The target is a DUF2249 domain-containing protein from Actinomycetota, and the sequence used here may be just one domain of it.

Target sequence: MSDATPIPLPESRGCGCSTPATGVPELDARLLPRAVRHAAVLGAFDAVPAGGALDLVTPHRPTPLLRQIAAKLDGQVSVVELEHGADEWRGRITREAVAG

Its binding site is rich in arginine and histidine. Helices supply R37, H38, P64, L65, R67 and Q68, a strand supplies H84, and loops add R34, H60, R61, G85, A86 and D87.

The starting design is a helical minibinder of 94 residues: SPILLDRAMEEVEQAILELEIKEANAATLDLIHDDIGDAFKAARKRPVGEADRLAEEAARKIANDLPGASERKKRELFRRAKEIILRYLLKLKQ

A model of the two together, with the target as the first chain:
């Protein structure tokens, strides 16, 4: 009987319902341990296709991370600041669609 | 206040550059920004008399974020970061 232990399905609590209708995924990096935050955001952005975007939430403007992304993509990225408050920075990071 | 935090971070980054601390990669700089941000967050909830202690605590964490940097460079960064952070915490409390 190999079906006795079902794999728990991921919970979509708050995340699925609060995802913008535009289809831009959101990553709230404030929920990540600081030690892995930088690498995790880079990994998430690597999954964004050309022409796509990621909404990133951090506790402060993540200038070193944004510089690293821009350097990796030879400047083929844009950032729109959506919010900048005392404990929240929110930006939309768009990967340019490259014609080749 | 987010602008003051960003400016404090810019000055600390400049100090790191001037001290030629090459061990400060982008991930380390993000952690340093978090340490400064923690000091700002604590200062908003405490009287201005605590600013020197909060700046010192943040500067110590910043120096400890740089494994591999020489002890001389870590001590100098500590002194500069404490001065910078204290100045901005005092501005925050005004």
């Amino acid at each position: 009987m190999s079906d006795a232990t079902p794999i728990p399905l991921p919970e979509s609590r708050g995340c699925g319902c609060s995802t913008p209708a535009t289809g831009v995924p959101e990553l709230d990096a404030r929920l990540l341990p600081r030690a892995v935050r930088h690498a995790a955001v880079l990994g998430a952005f690597d999954a964004v296709p050309a022409g796509g975007a990621l909404d990133l939430v951090t506790p402060h403007r993540p200038t070193p991370l944004l510089r690293q992304i821009a350097a990796k993509l030879d400047g083929q990225v844009s950032v729109v600041e959506l919010e900048h408050g005392a404990d929240e920075w929110r930006g939309r990071i768009t990967r340019e669609a490259v014609a080749g | 206040s987010p602008i003051l935090l960003d400016r404090a971070m810019e000055e600390v980054e400049q100090a790191i550059l001037e001290l030629e601390i090459k061990e400060a990669n982008a991930a380390t700089l993000d952690l340093i920004h978090d340490d400064i941000g923690d000091a700002f967050k604590a200062a908003r909830k405490r009287p201005v008399g605590e600013a020197d202690r909060l700046a010192e605590e943040a500067a110590r964490k910043i120096a400890n974020d740089l494994p591999g940097a020489s002890e001389r460079k870590k001590r100098e960064l500590f002194r500069r970061a404490k001065e910078i952070i204290l100045r901005y915490l005092l501005k925050l409390k005004q």

From the binder's first helix, P2 rests against the target's H84 and G85, L5 meets H60, and E13 forms a salt bridge with R67. The second helix runs past the target's P64 and H38, offers aspartates to R34 and R37, and reaches D87 with an arginine. Every structure and binding outcome here is computed rather than measured.

## Step 1: H33M

The H33M variant is predicted to be a stronger binder than the starting design. In the second helix, H33 touches the target's H60 and hydrogen-bonds to the backbone of R61. Methionine lies against P64 instead, and a nonpolar chain plausibly suits that proline ring. The binder's D6 and M9 also gain contacts with H84 and H60, respectively. H33M is carried forward.

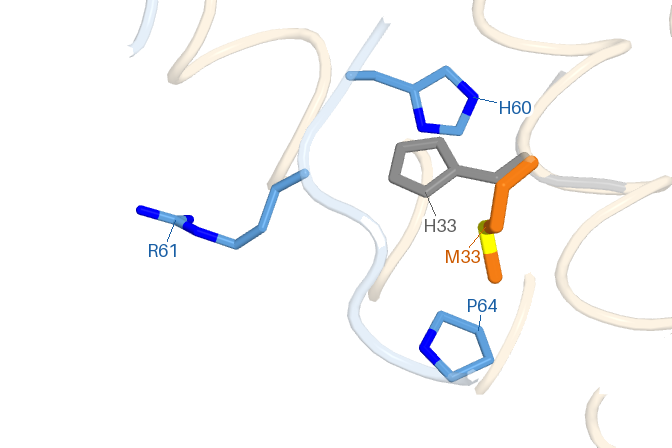
H33M beside target H60, R61 and P64, with the old side chain gray, the new one orange and target residues blue. Only one of the repeated predictions is pictured each time, with dashes for its possible hydrogen bonds; a bond that most other predictions lack is treated as absent in the text.

## Step 2: A26I and M33R

The binder bearing A26I and M33R is predicted to underperform the best design so far by a wide margin. Isoleucine extends position 26 from the target's Q68 to H38 and P64 as well. Arginine leaves P64 for T63 and the R61 backbone, while binder D6 loses R61 and H84. Positive charge may be unwelcome among the target's arginines, but either replacement could be responsible. Both are dropped.

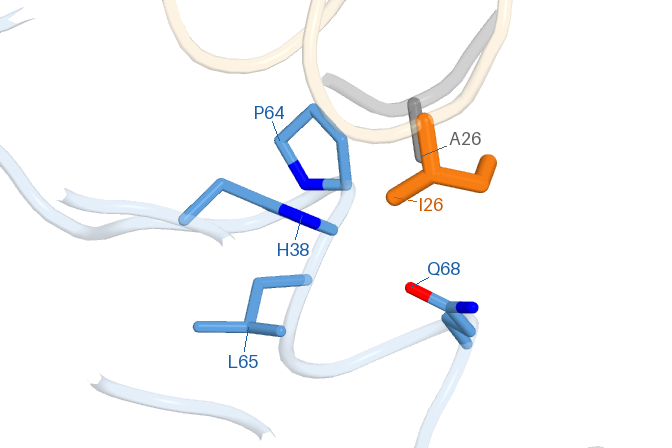
A26I with target H38, P64, L65 and Q68.

## Step 3: D38P

D38P is a large predicted loss for binding. The aspartate's salt bridge to target R34 disappears, although binder D35 and D65 pick up that arginine. Proline also lacks the backbone NH that a helix relies on, so it may distort the second helix. D38 stays.

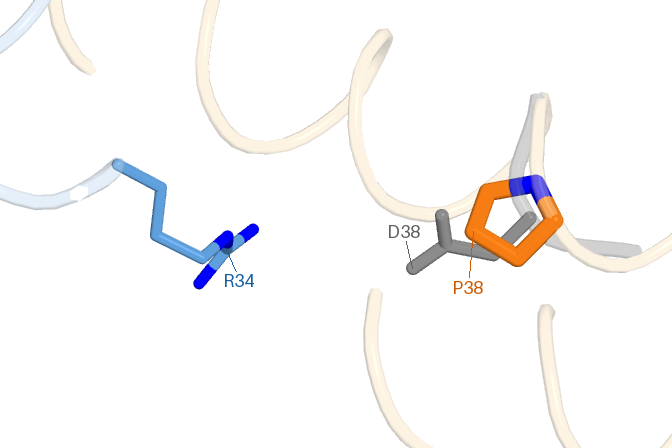
D38P with target R34.

## Step 4: D6E

With D6E, the modelled interaction gains strength over the best design so far. Either acid at this first-helix position forms a salt bridge with target R61 and a hydrogen bond with H84. Since the partners are unchanged, glutamate's extra methylene may simply let it reach them more comfortably. D6E joins H33M.

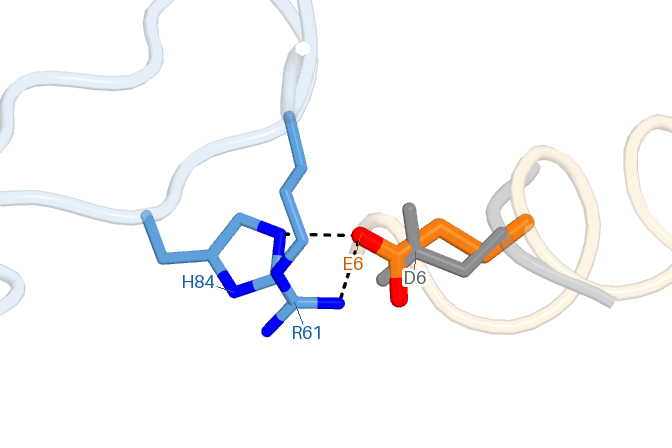
D6E with target R61 and H84.

## Step 5: A27K

The A27K variant is predicted to be a weaker binder. Alanine and lysine both sit against target H38, so the contacts do not explain the drop. A long, positive chain may be a poor match for this basic surface. A27 stays.

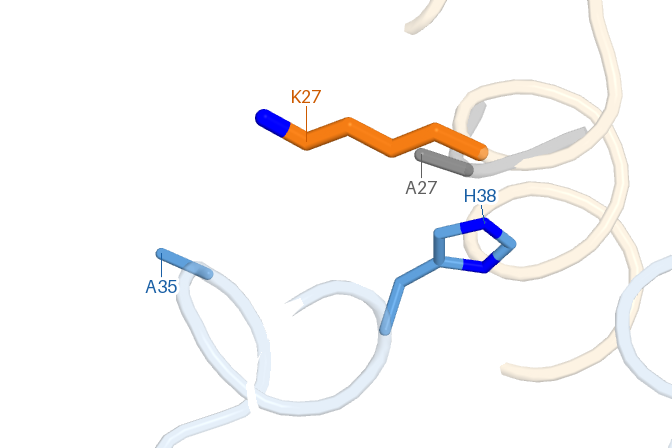
A27K with target A35 and H38.

## Step 6: A42E

The binder bearing A42E is expected to perform much like the best design so far. Neither residue at this second-helix position keeps in touch with the target, which probably explains the indifference. Binder D30 gains a hydrogen bond to the target's L65 backbone without evident benefit. A42E is not kept.

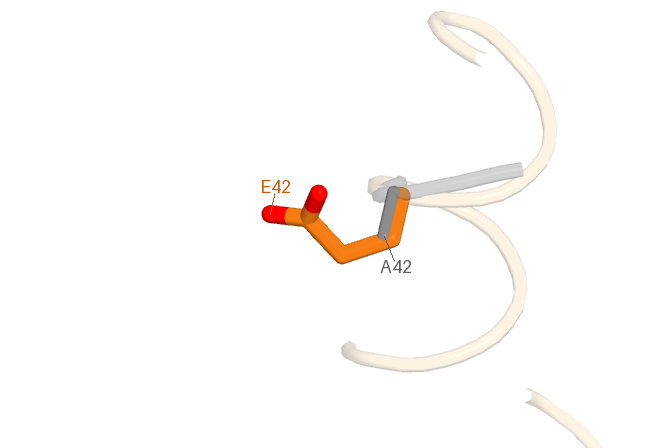
A42E, with no target residue near enough to draw.

## Step 7: M9R and D30F

Together, M9R and D30F are a large predicted loss for binding. Beforehand, binder M9 touches target H60, while D30 hydrogen-bonds to H38 and rests against P64. The variant cannot be placed reliably on the target, so its contacts are unknown. Charge repulsion at position 9 and crowding at 30 are both possible. Neither replacement is kept.

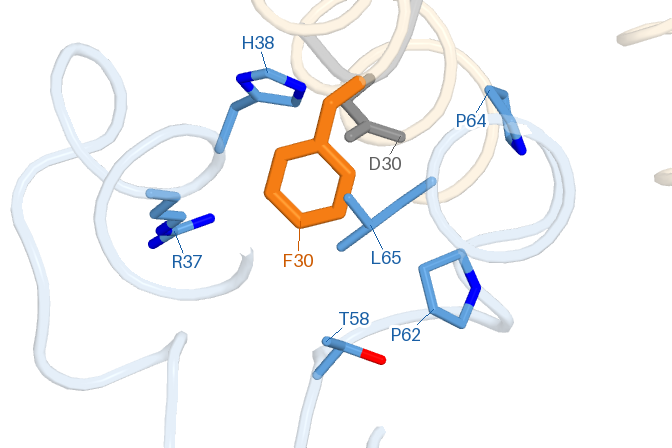
D30F with target R37, H38, T58, P62, P64 and L65.

## Step 8: M9L

With M9L, the modelled interaction loses strength. Methionine reaches from the first helix to target H60, whereas leucine settles against P64. Binder A26 and M33 both lose P64, with M33 shifting to H60. The branched leucine may be nudging its neighbours into a poorer arrangement. M9 stays.

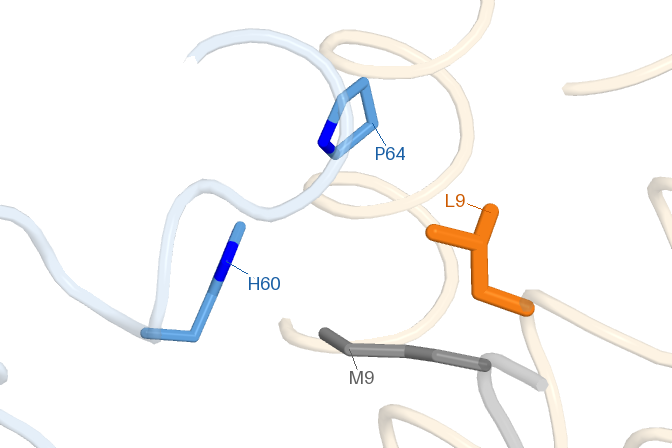
M9L with target H60 and P64.

## Step 9: L5Y

The L5Y variant is predicted to be a far weaker binder. Leucine only grazes target H60, while tyrosine presses against it and hydrogen-bonds to H84 and the R61 backbone. However, binder P2 loses H84, M9 loses H60 and A26 loses P64. The large ring may win its own contacts at the expense of the wider fit. L5 stays.

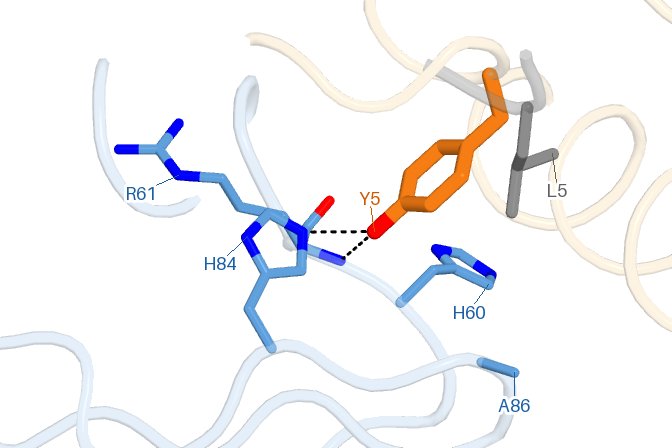
L5Y with target H60, R61, H84 and A86.

## Step 10: M9N and D30N

The binder bearing M9N and D30N falls far behind the best design so far in the predictions. N30 keeps the aspartate's contacts with target H38 and P64, but the short, polar N9 hardly reaches H60. That points tentatively to position 9, although losing the charge at 30 could also matter. Both are dropped.

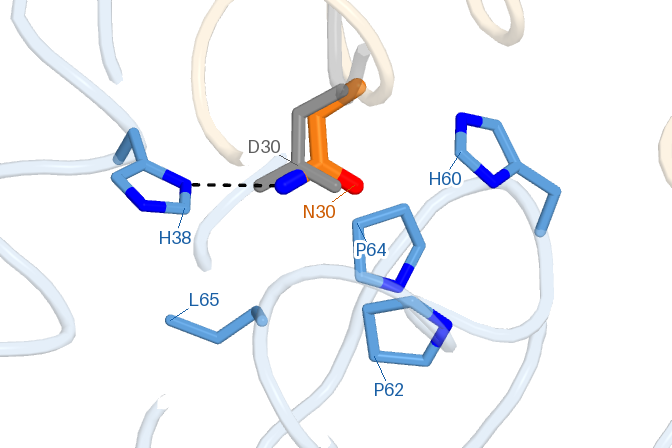
D30N with target H38, H60, P62, P64 and L65.

## Step 11: D34S and D38E

The pairing of D34S and D38E is a predicted loss for binding. Binder D34 touches target R34, forms a salt bridge with R37 and hydrogen-bonds to H60, whereas serine merely brushes R37 and H60. E38 keeps its charge but loses the bridge to R34. These arginines seem to need well-placed acids, though the two effects cannot be separated. Both aspartates stay.

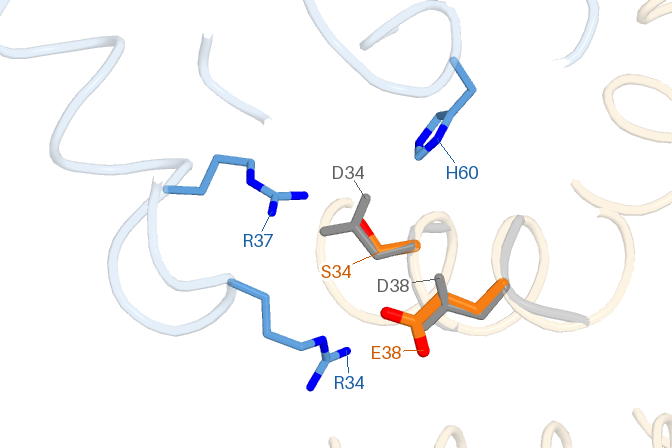
D34S and D38E with target R34, R37 and H60, the old binder overlaid on the new pose.

## Step 12: R44Q

With R44Q, the computed interaction weakens. Far along the second helix, R44 lies against target A86 and pairs with D87, the site's only acidic residue. The shorter, neutral glutamine holds neither, suggesting that reach and positive charge are useful here. R44 stays.

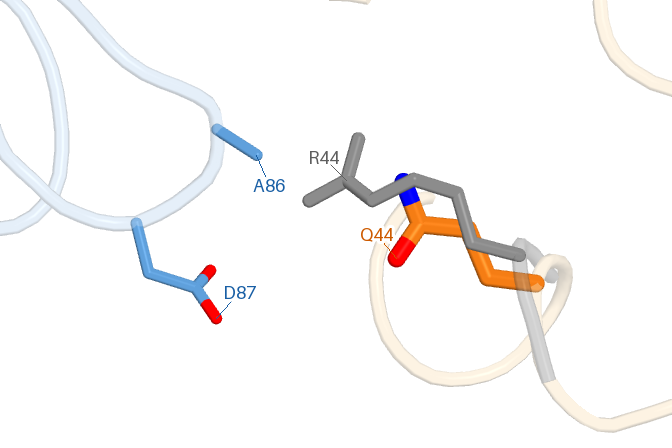
R44Q with target A86 and D87.

## Step 13: A26V and D30L

The variant with A26V and D30L is predicted to be a much weaker binder. Binder A26 normally fits against target P64 and Q68, and D30 hydrogen-bonds to H38. The variant's position on the target is too uncertain to assign contacts. Leucine cannot supply that hydrogen bond, and both replacements add nonpolar bulk where room may be scarce. Neither is kept.

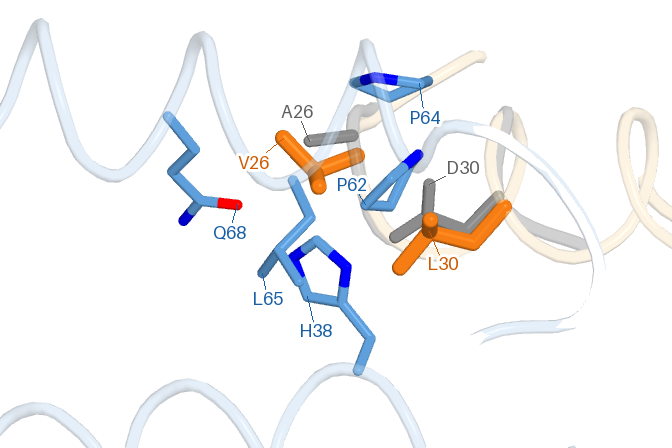
A26V and D30L with target H38, P62, P64, L65 and Q68, the variant overlaid on the earlier design's pose.

## Step 14: E6I

The binder bearing E6I is expected to do far worse than the best design so far. Isoleucine still touches target H84, but gives up both the hydrogen bond to it and the salt bridge to R61. Alongside D6E, this suggests that position 6 needs an acid, preferably the longer one. E6 stays.

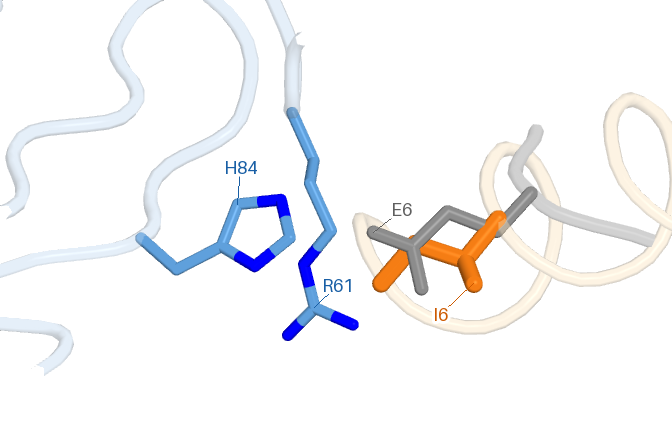
E6I with target R61 and H84.

## Step 15: M33I

M33I is predicted to be roughly binding-neutral. Isoleucine keeps the contact with target P64 and adds H60, which gains binder L5 as a neighbour but loses M9 and D34. Either nonpolar side chain appears able to cover the proline. M33 stays.

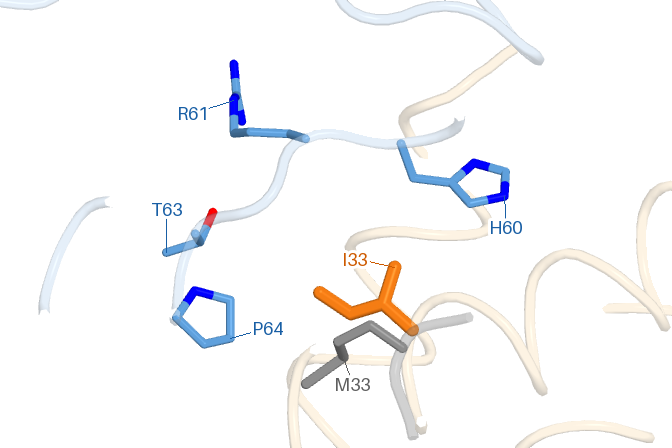
M33I with target H60, R61, T63 and P64.

## Step 16: D30S and F78A

With D30S and F78A, the modelled interaction gains strength over the best design so far. Serine keeps the hydrogen bond to target H38 and nestles against that residue instead of P64, so a small polar group may fit well here. Position 78, in the binder's fourth helix, has no lasting target contact before or after, but could affect how the helices settle. Neither replacement can take the credit alone, and both are carried forward.

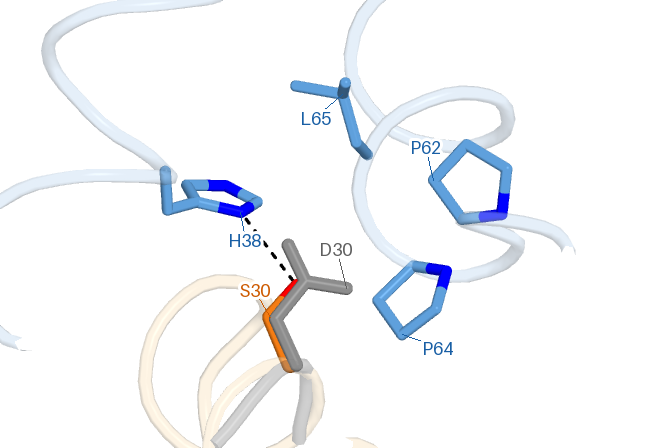
D30S with target H38, P62, P64 and L65.

## Step 17: L31I

The L31I variant is predicted to be about an equivalent binder to the best design so far. Leucine leans on target R34, while isoleucine only skims it, and binder A26 loses P64. These contacts seem able to loosen at little cost. L31 stays.

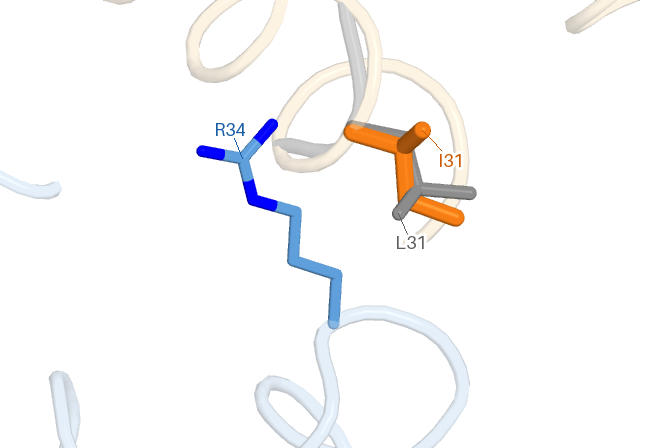
L31I with target R34.

## Step 18: K41H

The binder bearing K41H performs about like the best design so far in the predictions. Lysine scarcely reaches target D87, whereas histidine hydrogen-bonds to it. Nearby, binder R44 loses its hydrogen bond to the A86 backbone, so gain and loss may cancel. K41 stays.

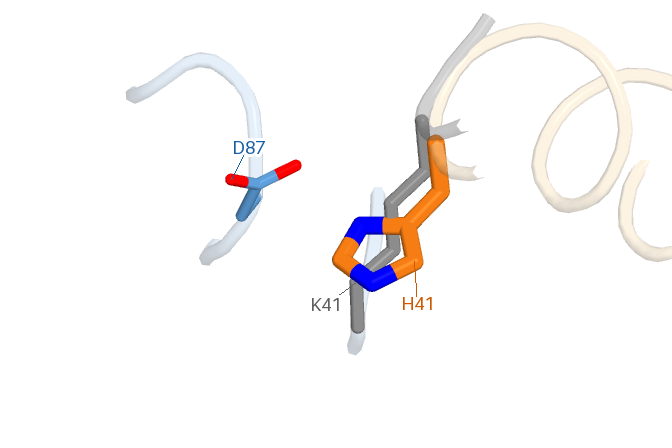
K41H with target D87.

## Step 19: L31Y and R44M

Together, L31Y and R44M are a large predicted loss for binding. Tyrosine maintains the contact with target R34, but methionine lets go of A86 and D87. Binder E6 also loses its hydrogen bond to H84, among other shifts. The missing salt bridge echoes R44Q, though the bulky tyrosine may contribute. Both are dropped.

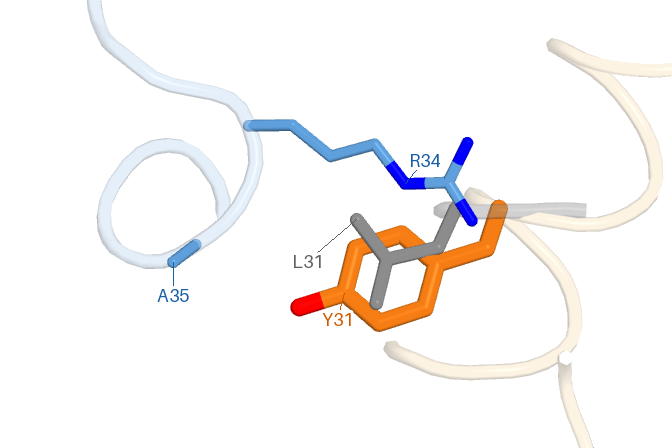
L31Y with target R34 and A35.

## What this target wants

The best design overall carries D6E, D30S, H33M and F78A. It is predicted to bind far better than the starting design, and its interface is modelled with confidence.

Final sequence: SPILLERAMEEVEQAILELEIKEANAATLSLIMDDIGDAFKAARKRPVGEADRLAEEAARKIANDLPGASERKKRELARRAKEIILRYLLKLKQ

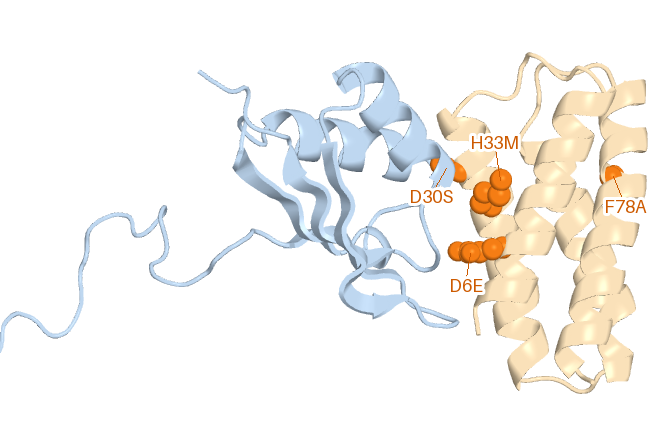
The final complex, with the target pale blue, the binder pale orange and side chains that differ from the start as orange spheres.

The predictions favor a binder that answers the target's charges with well-placed partners. Binder E6 pairs with target R61 and hydrogen-bonds to H84, E13 meets R67, D34 meets R37, and D35 and D38 share R34. The charges reverse at binder position 44, where arginine suits target D87.

Around the target's H60 and P64, they favor moderately sized nonpolar side chains: methionine at binder position 9 and methionine or isoleucine at 33, supported by L29. Near target H38 and Q68 they favor small residues, with alanines at 26 and 27 and a compact hydrogen-bonding group at 30. The evidence for 26 and 30 comes only from paired replacements.

The predictions argue against removing the salt bridges, putting proline at binder position 38, or placing tyrosine at 5 or lysine at 27. More tentatively, they discourage nonpolar bulk at 26 and 30. A larger side chain can add contacts and still lower predicted binding, so each replacement is best judged by what happens across the whole interface.